# Mutating a nanobody against a Trm112p-like protein

The target is a small Trm112p-like protein from Bacteroidota. Its site is a patch of strands and loops, bordered by helices, where acidic and hydrophobic side chains lie close together.

Target sequence: MKKDLINKLCCPFDKNELELQIFAEDLSEDIREGILICPSCKRYYPIIHGIPIMSPDEYREKELELPIINRWKNQLKTSTVENFRVIEK

Starting nanobody (VHH) sequence: QVQLVESGGGLVQPRGSLRLSCAASGFSISYNFMSWYRQAPGKEREMVSTISSSGRNTNYSDSVKGRFTISRDNAKNTVYLHMNSLKPEDTAVYYCNANLYSGDPWGQGTQVTVSS

The predicted pose of the binder on its target:
């Protein structure tokens, strides 16, 4: 995912601007792993293999995402996740 | 190392103006909402203003609406708070902040004192 793509993305639920945290980049400085978070509704959208997972909740598989999110726990240590949303600790 | 350094505070007369600056280092502000907070002696820290990553959306507390303006310069990695029509109740230490989900650093802040 190219970094300037953030300027073209919004929360698919409420259309608000997103925050981005980058966890891994490739040699071209494109995003391989990261997380998009809506500060309004607290929904998160992981970036996995350079692809943001921005599908509605009913088309997402929590059990496939959670092991990946758990790898990022040290980068998200002020928060936990529940129902595709960040919850402040 | 992530750092936020506030500056531009001082002593001003009522109805005066100040511009605060927040220089960020160790991360790019381009991907985060940025906020200004203030804390008066004996009070809890309160939100003053917030600006979205692009700068297109801003919010203000009721106590500062129409008097304060938040802005950002992502190329300089800096956020500003332009304060007009200052009142003695604006006297506080002012802090900027970004919600970095790995941890939220706070700087030392910058003191704003409005004489009575």
């Amino acid at each position: 995912m190219k970094k300037d793509l953030i300027n073209k993305l919004c929360c698919p639920f409420d259309k608000n601007e997103l925050e981005l945290q980058i966890f891994a980049e490739d040699l071209s400085e494109d995003i391989r792993e990261g997380i998009l978070i809506c500060p309004s509704c607290k929904r998160y959208y992981p970036i996995i293999h350079g692809i943001p997972i921005m599908s509605p909740d009913e088309y997402r598989e929590k059990e496939l995402e959670l092991p990946i999110i758990n790898r990022w726990k040290n980068q998200l240590k002020t928060s936990t996740v529940e129902n595709f949303r960040v919850i402040e600790k | 190392q992530v750092q936020l350094v506030e500056s531009g505070g001082g002593l001003v007369q009522p109805r005066g103006s100040l511009r605060l600056s927040c220089a960020a280092s160790g991360f790019s502000i381009s991907y985060n909402f940025m906020s200004w907070y203030r804390q008066a002696p004996g009070k809890e820290r309160e939100m003053v203003s917030t600006i979205s990553s692009s700068g297109r959306n801003t919010n203000y507390s009721d106590s500062v609406k129409g008097r304060f303006t938040i802005s950002r310069d992502n190329a300089k990695n800096t956020v500003y708070l332009h304060m007009n029509s200052l009142k003695p109740e604006d006297t506080a230490v002012y802090y900027c902040n970004a919600n970095l989900y790995s941890g939220d650093p706070w700087g030392q802040g910058t003191q704003v004192t409005v004489s009575s």

Numbering runs sequentially along each chain, without an antibody scheme. All structures and binding outcomes here are computed, not measured.

Initially, the binder's CDR1 loop rests against target Ile6, Glu17, Glu19, Leu20 and Pro39. CDR2 hydrogen-bonds to target Glu17, while CDR3 reaches Glu19, Ile37 and the stretch from Gln75 to Thr78. Each variant is compared with the baseline, the best design so far.

## Tyr31 to Ile and Arg56 to Tyr

Do these mutations damage the interface?

Result: Yes, predicted binding suffers greatly, and the baseline stays. In CDR1, Tyr31 packs against target Ile6 and Leu20 and pairs backbones with Leu20. In CDR2, Arg56 only grazes target Glu17. The variant has no reliable pose, so its contacts are unknown. Isoleucine may cover the hydrophobic patch less well than a ring, but losing a positive charge near Glu17 could also matter.

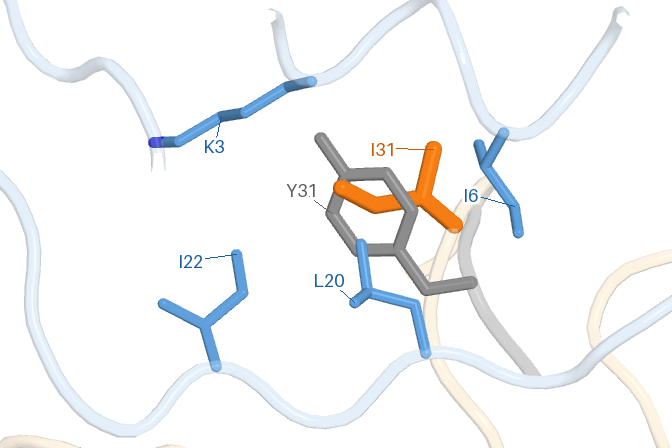
Tyr31 to Ile near target Ile6, Leu20 and Ile22, with the old side chain gray, the new one orange and target residues blue. Throughout, dashed lines are the polar contacts of just the one model drawn; some don't hold up in repeat predictions, and the text doesn't count them.

## Arg56 to Pro and Ser102 to Arg

Is this pair likely to make the binder stickier?

Result: No, it is predicted to be far less sticky and is dropped. Ser102, in CDR3, packs against target Gln75 and bonds to its backbone, while Arg56 brushes Glu17. No convincing complex emerges. Proline may distort CDR2, or the new arginine may be repelled by nearby target lysines.

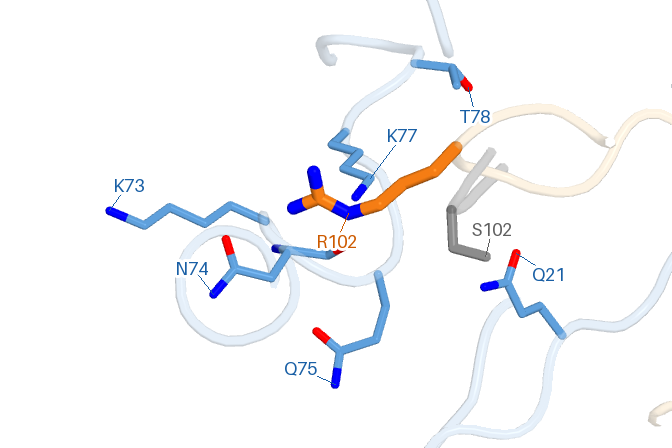
Ser102 to Arg, overlaid on the baseline pose, near target Lys73, Gln75 and Lys77.

## Ser53 to Asn and Tyr101 to Leu

Which binds more tightly, this variant or the baseline?

Result: The variant is predicted to, and it becomes the baseline. In CDR2, Ser53 makes only glancing contact, whereas Asn53 hydrogen-bonds with target Glu17 and the backbone of Leu18. In CDR3, Leu101 gives up tyrosine's hydrogen bond to target Glu19. It keeps the Ile37 packing and the backbone bonds to Lys77 and Thr78, and adds packing against Gln21 and Leu76. Leucine plausibly suits this largely hydrophobic hollow, though either mutation could supply the gain.

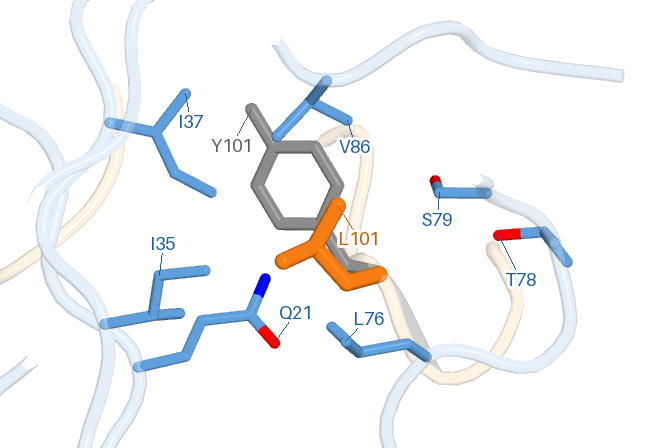
Tyr101 to Leu among target Gln21, Ile37, Leu76 and Thr78.

## Ser102 to Gly and Gly103 to Val

Would this CDR3 variant outcompete the baseline?

Result: Plausibly not; they are predicted to be evenly matched, so the baseline stays. Gly102 loses serine's hold on target Gln75, and Val103 makes no lasting contact where glycine skimmed Thr78. Binder Leu101 loses its backbone bonds to target Lys77 and Thr78 but gains packing against Val86, which may compensate.

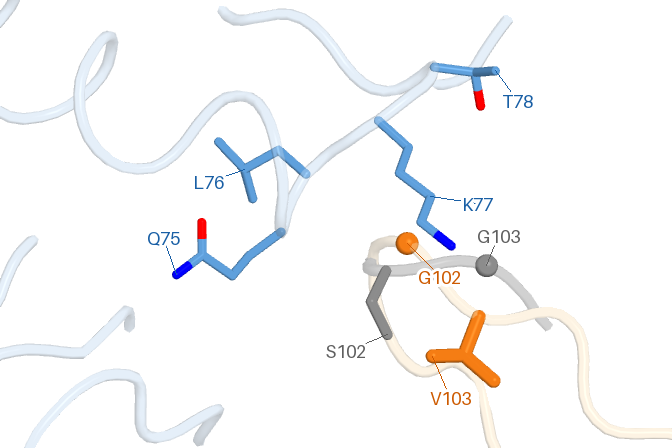
Ser102 to Gly and Gly103 to Val beside target Gln75, Leu76, Lys77 and Thr78.

## Asn32 to Thr and Ser52 to Asn

What is the binding consequence of these mutations?

Result: Predicted binding is sharply reduced, and neither is kept. Asn32, in CDR1, lightly touches target Glu19, Leu20 and Gln21. Ser52, in CDR2, both packs against and hydrogen-bonds to target Glu17. The variant cannot be placed with confidence. Asparagine may be too long to reproduce serine's close fit, although Thr32 could share the blame.

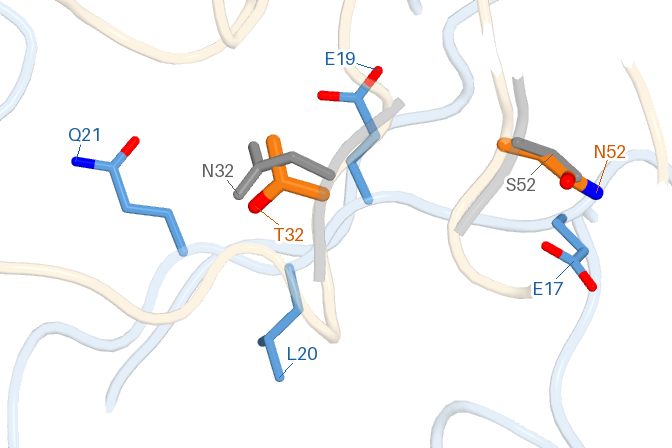
Asn32 to Thr and Ser52 to Asn near target Glu17, Glu19, Leu20 and Gln21.

## Asn57 to Thr and Asn99 to Lys

Do these mutations make the nanobody a weaker binder?

Result: No, it is predicted to be a stronger one, and both enter the baseline. In CDR2, Thr57 loses asparagine's hydrogen bond to target Glu17. In CDR3, Lys99 loses the bond to target Glu88 and only skims Glu19 and Gln21. Binder Leu101 gains packing against target Ile35. These contacts scarcely explain the improvement, though a positive charge near the glutamates may help.

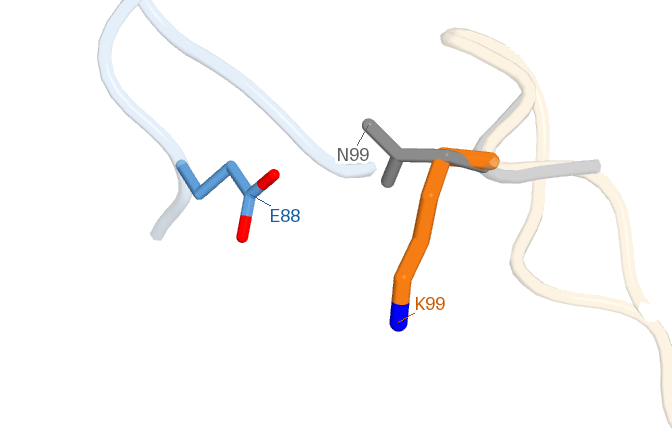
Asn99 to Lys near target Glu88.

## Ser54 to Val and Leu101 to Met

Does this pair damage the interface?

Result: Yes, binding is expected to suffer badly, and the baseline stands. In CDR2, Ser54 hydrogen-bonds to target Glu17 through both side chain and backbone; Val54 loses these bonds. Met101 retains most of leucine's contacts, losing target Ile35 but reaching Ser79 and Val86. The likelier culprit is therefore valine, which sets a nonpolar group beside a carboxylate.

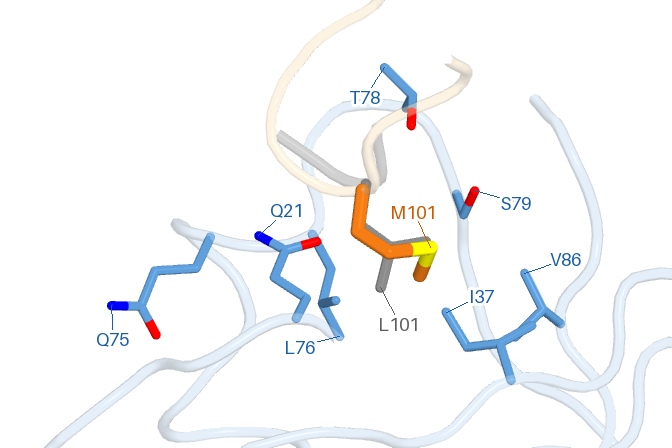
Leu101 to Met among target Gln21, Ile37, Leu76, Ser79 and Val86.

## Leu100 to Thr and Leu101 to Tyr

Is this CDR3 pair likely to make the binder stickier?

Result: No, it is predicted to be less sticky and is set aside. Thr100 loses leucine's backbone bond to target Thr78. Tyr101 regains the bond to target Glu19 and reaches Val86, but loses its Thr78 bonds and the packing against Gln21, Ile35 and Leu76. Binder Lys99 now touches target Glu88. The new contacts apparently do not repay the lost ones.

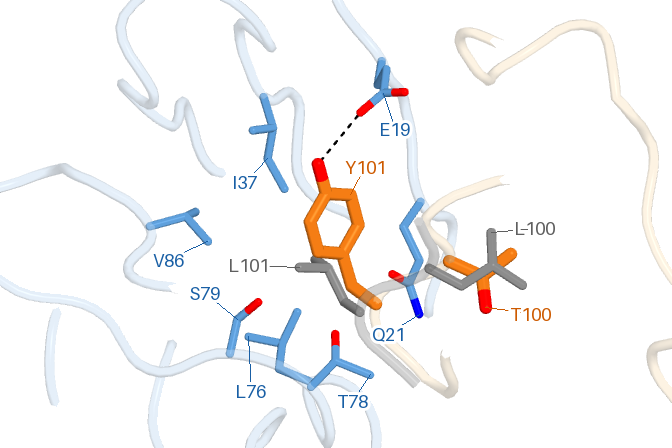
Leu100 to Thr and Leu101 to Tyr near target Glu19, Gln21, Ile37 and Thr78.

## Asn32 to His and Ser54 to Gly

Between this variant and the baseline, which binds more tightly?

Result: The baseline is predicted to, and it remains. His32, like asparagine, hardly engages the target. Gly54 keeps the backbone bond to target Glu17 but has no hydroxyl to offer, and binder Asn53 also loses its bond to Glu17. A thinner network around that carboxylate probably contributes to the decline.

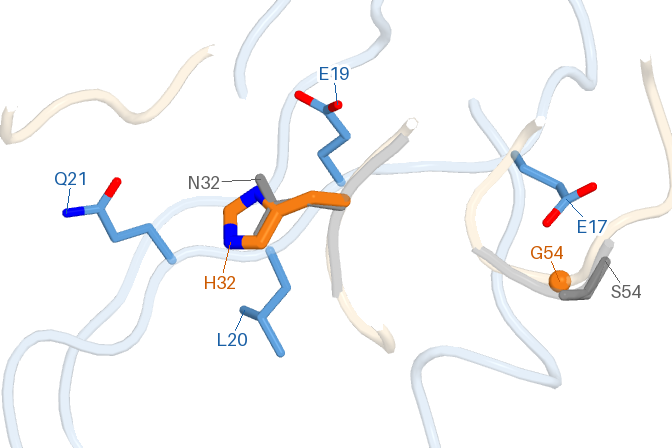
Asn32 to His and Ser54 to Gly near target Glu17, Glu19 and Leu20.

## Ser54 to Leu and Leu101 to Arg

Would this variant outcompete the baseline?

Result: No, it is predicted to lose by a wide margin and is discarded. It yields no trustworthy pose. Leucine at 54 cannot replace serine's side-chain bond to target Glu17, and Arg101 brings charge to where leucine packs against target Ile35, Ile37 and Leu76. Either mismatch could be responsible.

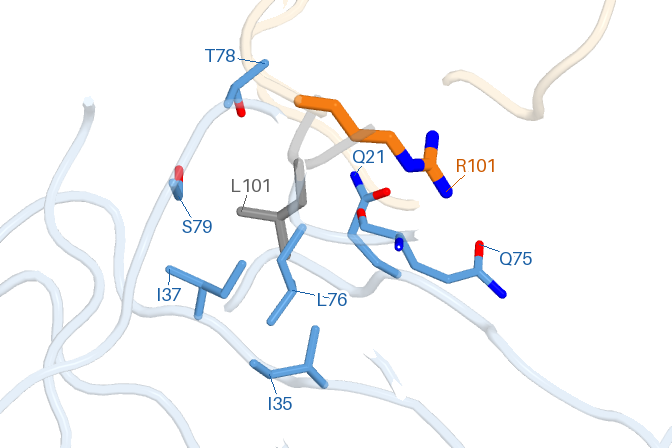
Leu101 to Arg, overlaid on the baseline pose, near target Ile35, Ile37 and Leu76.

## Phe33 to Trp and Ser54 to Arg

How do these mutations affect binding?

Result: Predicted binding is enhanced, and the variant becomes the baseline. In CDR1, Trp33 keeps phenylalanine's contacts with target Glu19 and Pro39 and reaches Asn16. It also trades packing on Glu17 for a hydrogen bond to that residue's backbone, which phenylalanine's ring cannot make. Arg54 loses serine's side-chain bond but lies against target Asn7 and Glu17, keeping the backbone bond.

Binder Ser52, Asn53 and Arg56 gain contacts with Glu17, although Asn53 loses its bond there and CDR3 loses contacts with target Ile35 and Gln75. The larger ring and the positive charge may both help.

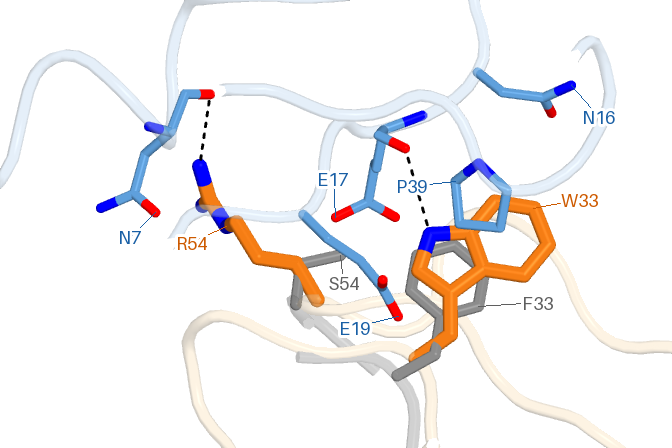
Phe33 to Trp and Ser54 to Arg near target Asn7, Asn16, Glu17, Glu19 and Pro39.

## Trp33 to Phe and Asn53 to Ser

Does restoring these starting residues weaken the binder?

Result: Yes, it is predicted to be much weaker, so Trp33 and Asn53 stay. Phe33 loses target Asn16 and the bond to Glu17's backbone. Ser53 still bonds to target Leu18 and swaps packing on Glu17 for a hydrogen bond. Binder Arg54 even gains a salt bridge to Glu17, without rescuing the variant. Trp33, Asn53 or both appear important in this setting.

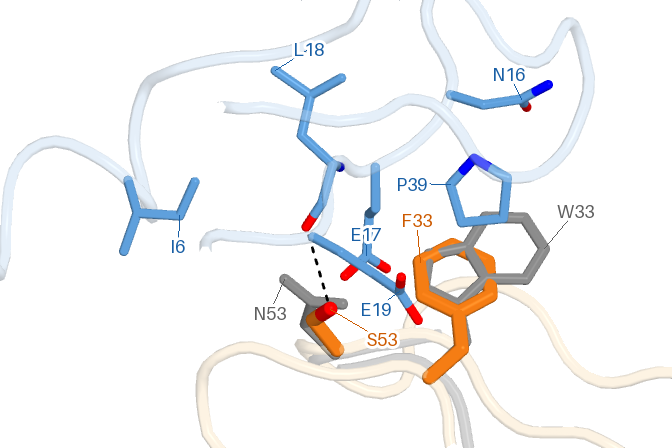
Trp33 to Phe and Asn53 to Ser near target Asn16, Glu17, Leu18 and Pro39.

## Ser52 to Lys and Gly55 to Lys

Do these CDR2 mutations harm the interface?

Result: Yes, modelled binding suffers severely, and the baseline holds. Ser52 bonds to target Glu17 and Gly55 just brushes it, while the variant finds no dependable pose. Lysine complements glutamate in charge, but these positions may lack room for it, and the loop may need glycine's flexibility.

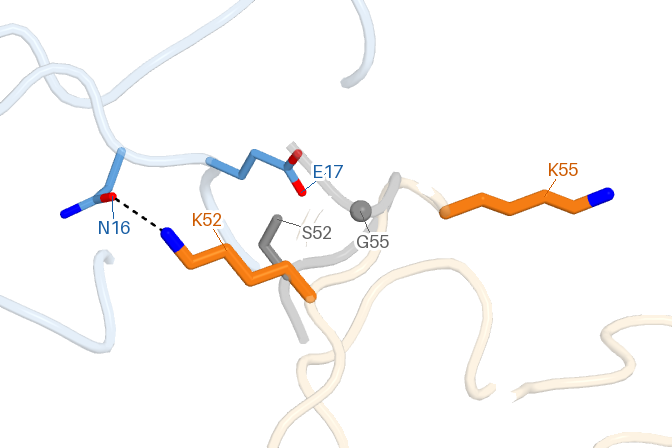
Ser52 to Lys and Gly55 to Lys near target Asn16 and Glu17.

## Tyr31 to Val and Arg54 to Lys

Are these mutations likely to make the binder stickier?

Result: No, it is expected to be much less sticky, and neither is retained. Tyr31 by now covers target Ile6, Leu20 and Ile22, and Arg54 lies against Asn7 and Glu17. The variant's placement is too uncertain to interpret. Since lysine preserves the charge, suspicion falls on again replacing the ring with a small branched side chain, though arginine's shape may also count.

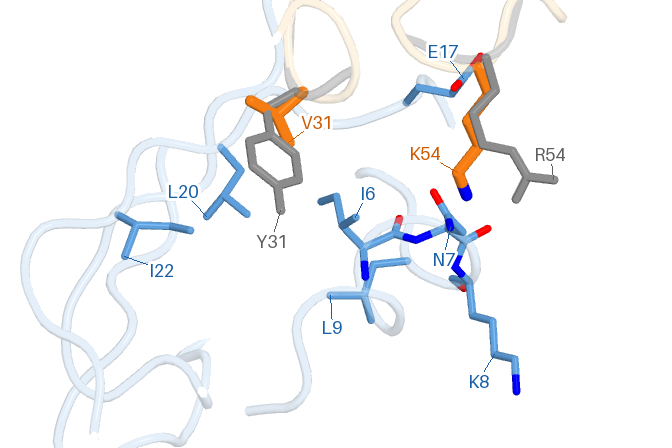
Tyr31 to Val and Arg54 to Lys, overlaid on the baseline pose, near target Ile6, Asn7, Glu17 and Leu20.

## Ser52 to Thr and Asn53 to Arg

Which is the tighter binder, this CDR2 variant or the baseline?

Result: The baseline is predicted to be far tighter and is kept. Thr52 preserves serine's contacts with target Glu17. Arg53 keeps the Leu18 bond and adds bonds to target Ile6, Asn7 and Glu17. It also packs against Ile6, which binder Tyr31 no longer does, while Trp33 gains packing on Glu17. Arginine may displace the tyrosine, but the contacts do not clearly explain so large a drop.

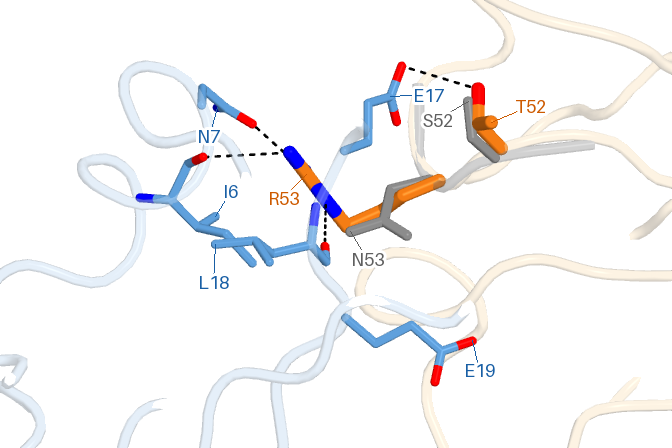
Ser52 to Thr and Asn53 to Arg near target Ile6, Asn7, Glu17 and Leu18.

## Ser52 to Arg and Gly55 to Leu

Would this variant beat the baseline in competition for the target?

Result: No, it is predicted to lose heavily, and the baseline is unchanged. No credible complex forms. As with the lysines, bulky side chains replace small CDR2 residues next to target Glu17, so crowding or loop distortion is a reasonable guess.

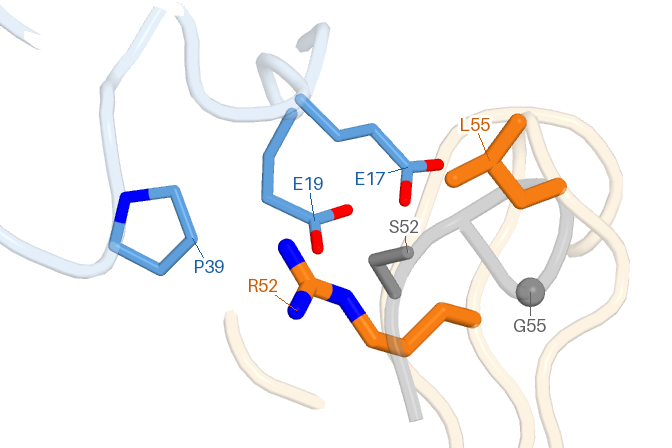
Ser52 to Arg and Gly55 to Leu near target Glu17, Glu19 and Pro39.

## The overall best design

The best design carries Phe33 to Trp, Ser53 to Asn, Ser54 to Arg, Asn57 to Thr, Asn99 to Lys and Tyr101 to Leu. It is predicted to bind far better than the start, with moderate confidence in the modelled interface.

Final sequence: QVQLVESGGGLVQPRGSLRLSCAASGFSISYNWMSWYRQAPGKEREMVSTISNRGRTTNYSDSVKGRFTISRDNAKNTVYLHMNSLKPEDTAVYYCNAKLLSGDPWGQGTQVTVSS

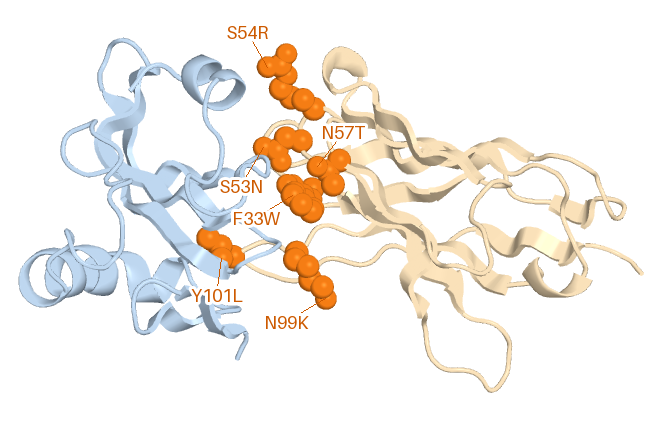
The whole final complex, with the target pale blue, the binder pale orange and side chains that differ from the start as orange spheres.

## What this target wants from a binder

Because mutations come in pairs, preferences at single positions are inferences. The predictions favor a CDR2 that surrounds target Glu17, with a small serine at 52, asparagine at 53, glycine at 55 and arginine at 54 and 56. In CDR1 they favor aromatic rings: Tyr31 over target Ile6, Leu20 and Ile22, and Trp33 against Asn16, Glu19 and Pro39.

In CDR3 they favor Leu101 against target Ile37 and Leu76, with the backbone of binder residues 100 and 101 bonding to the target around Thr78. Thr57 and Lys99 are favored together despite little direct contact, while positions 102 and 103 look more tolerant, at least of glycine and valine respectively.

The predictions argue against enlarging positions 52 or 55, aliphatic side chains at 31 or 54, and arginine at 53 or 101. Positive charge near the target's glutamates seems useful only where it fits, and extra hydrogen bonds alone do not ensure better predicted binding.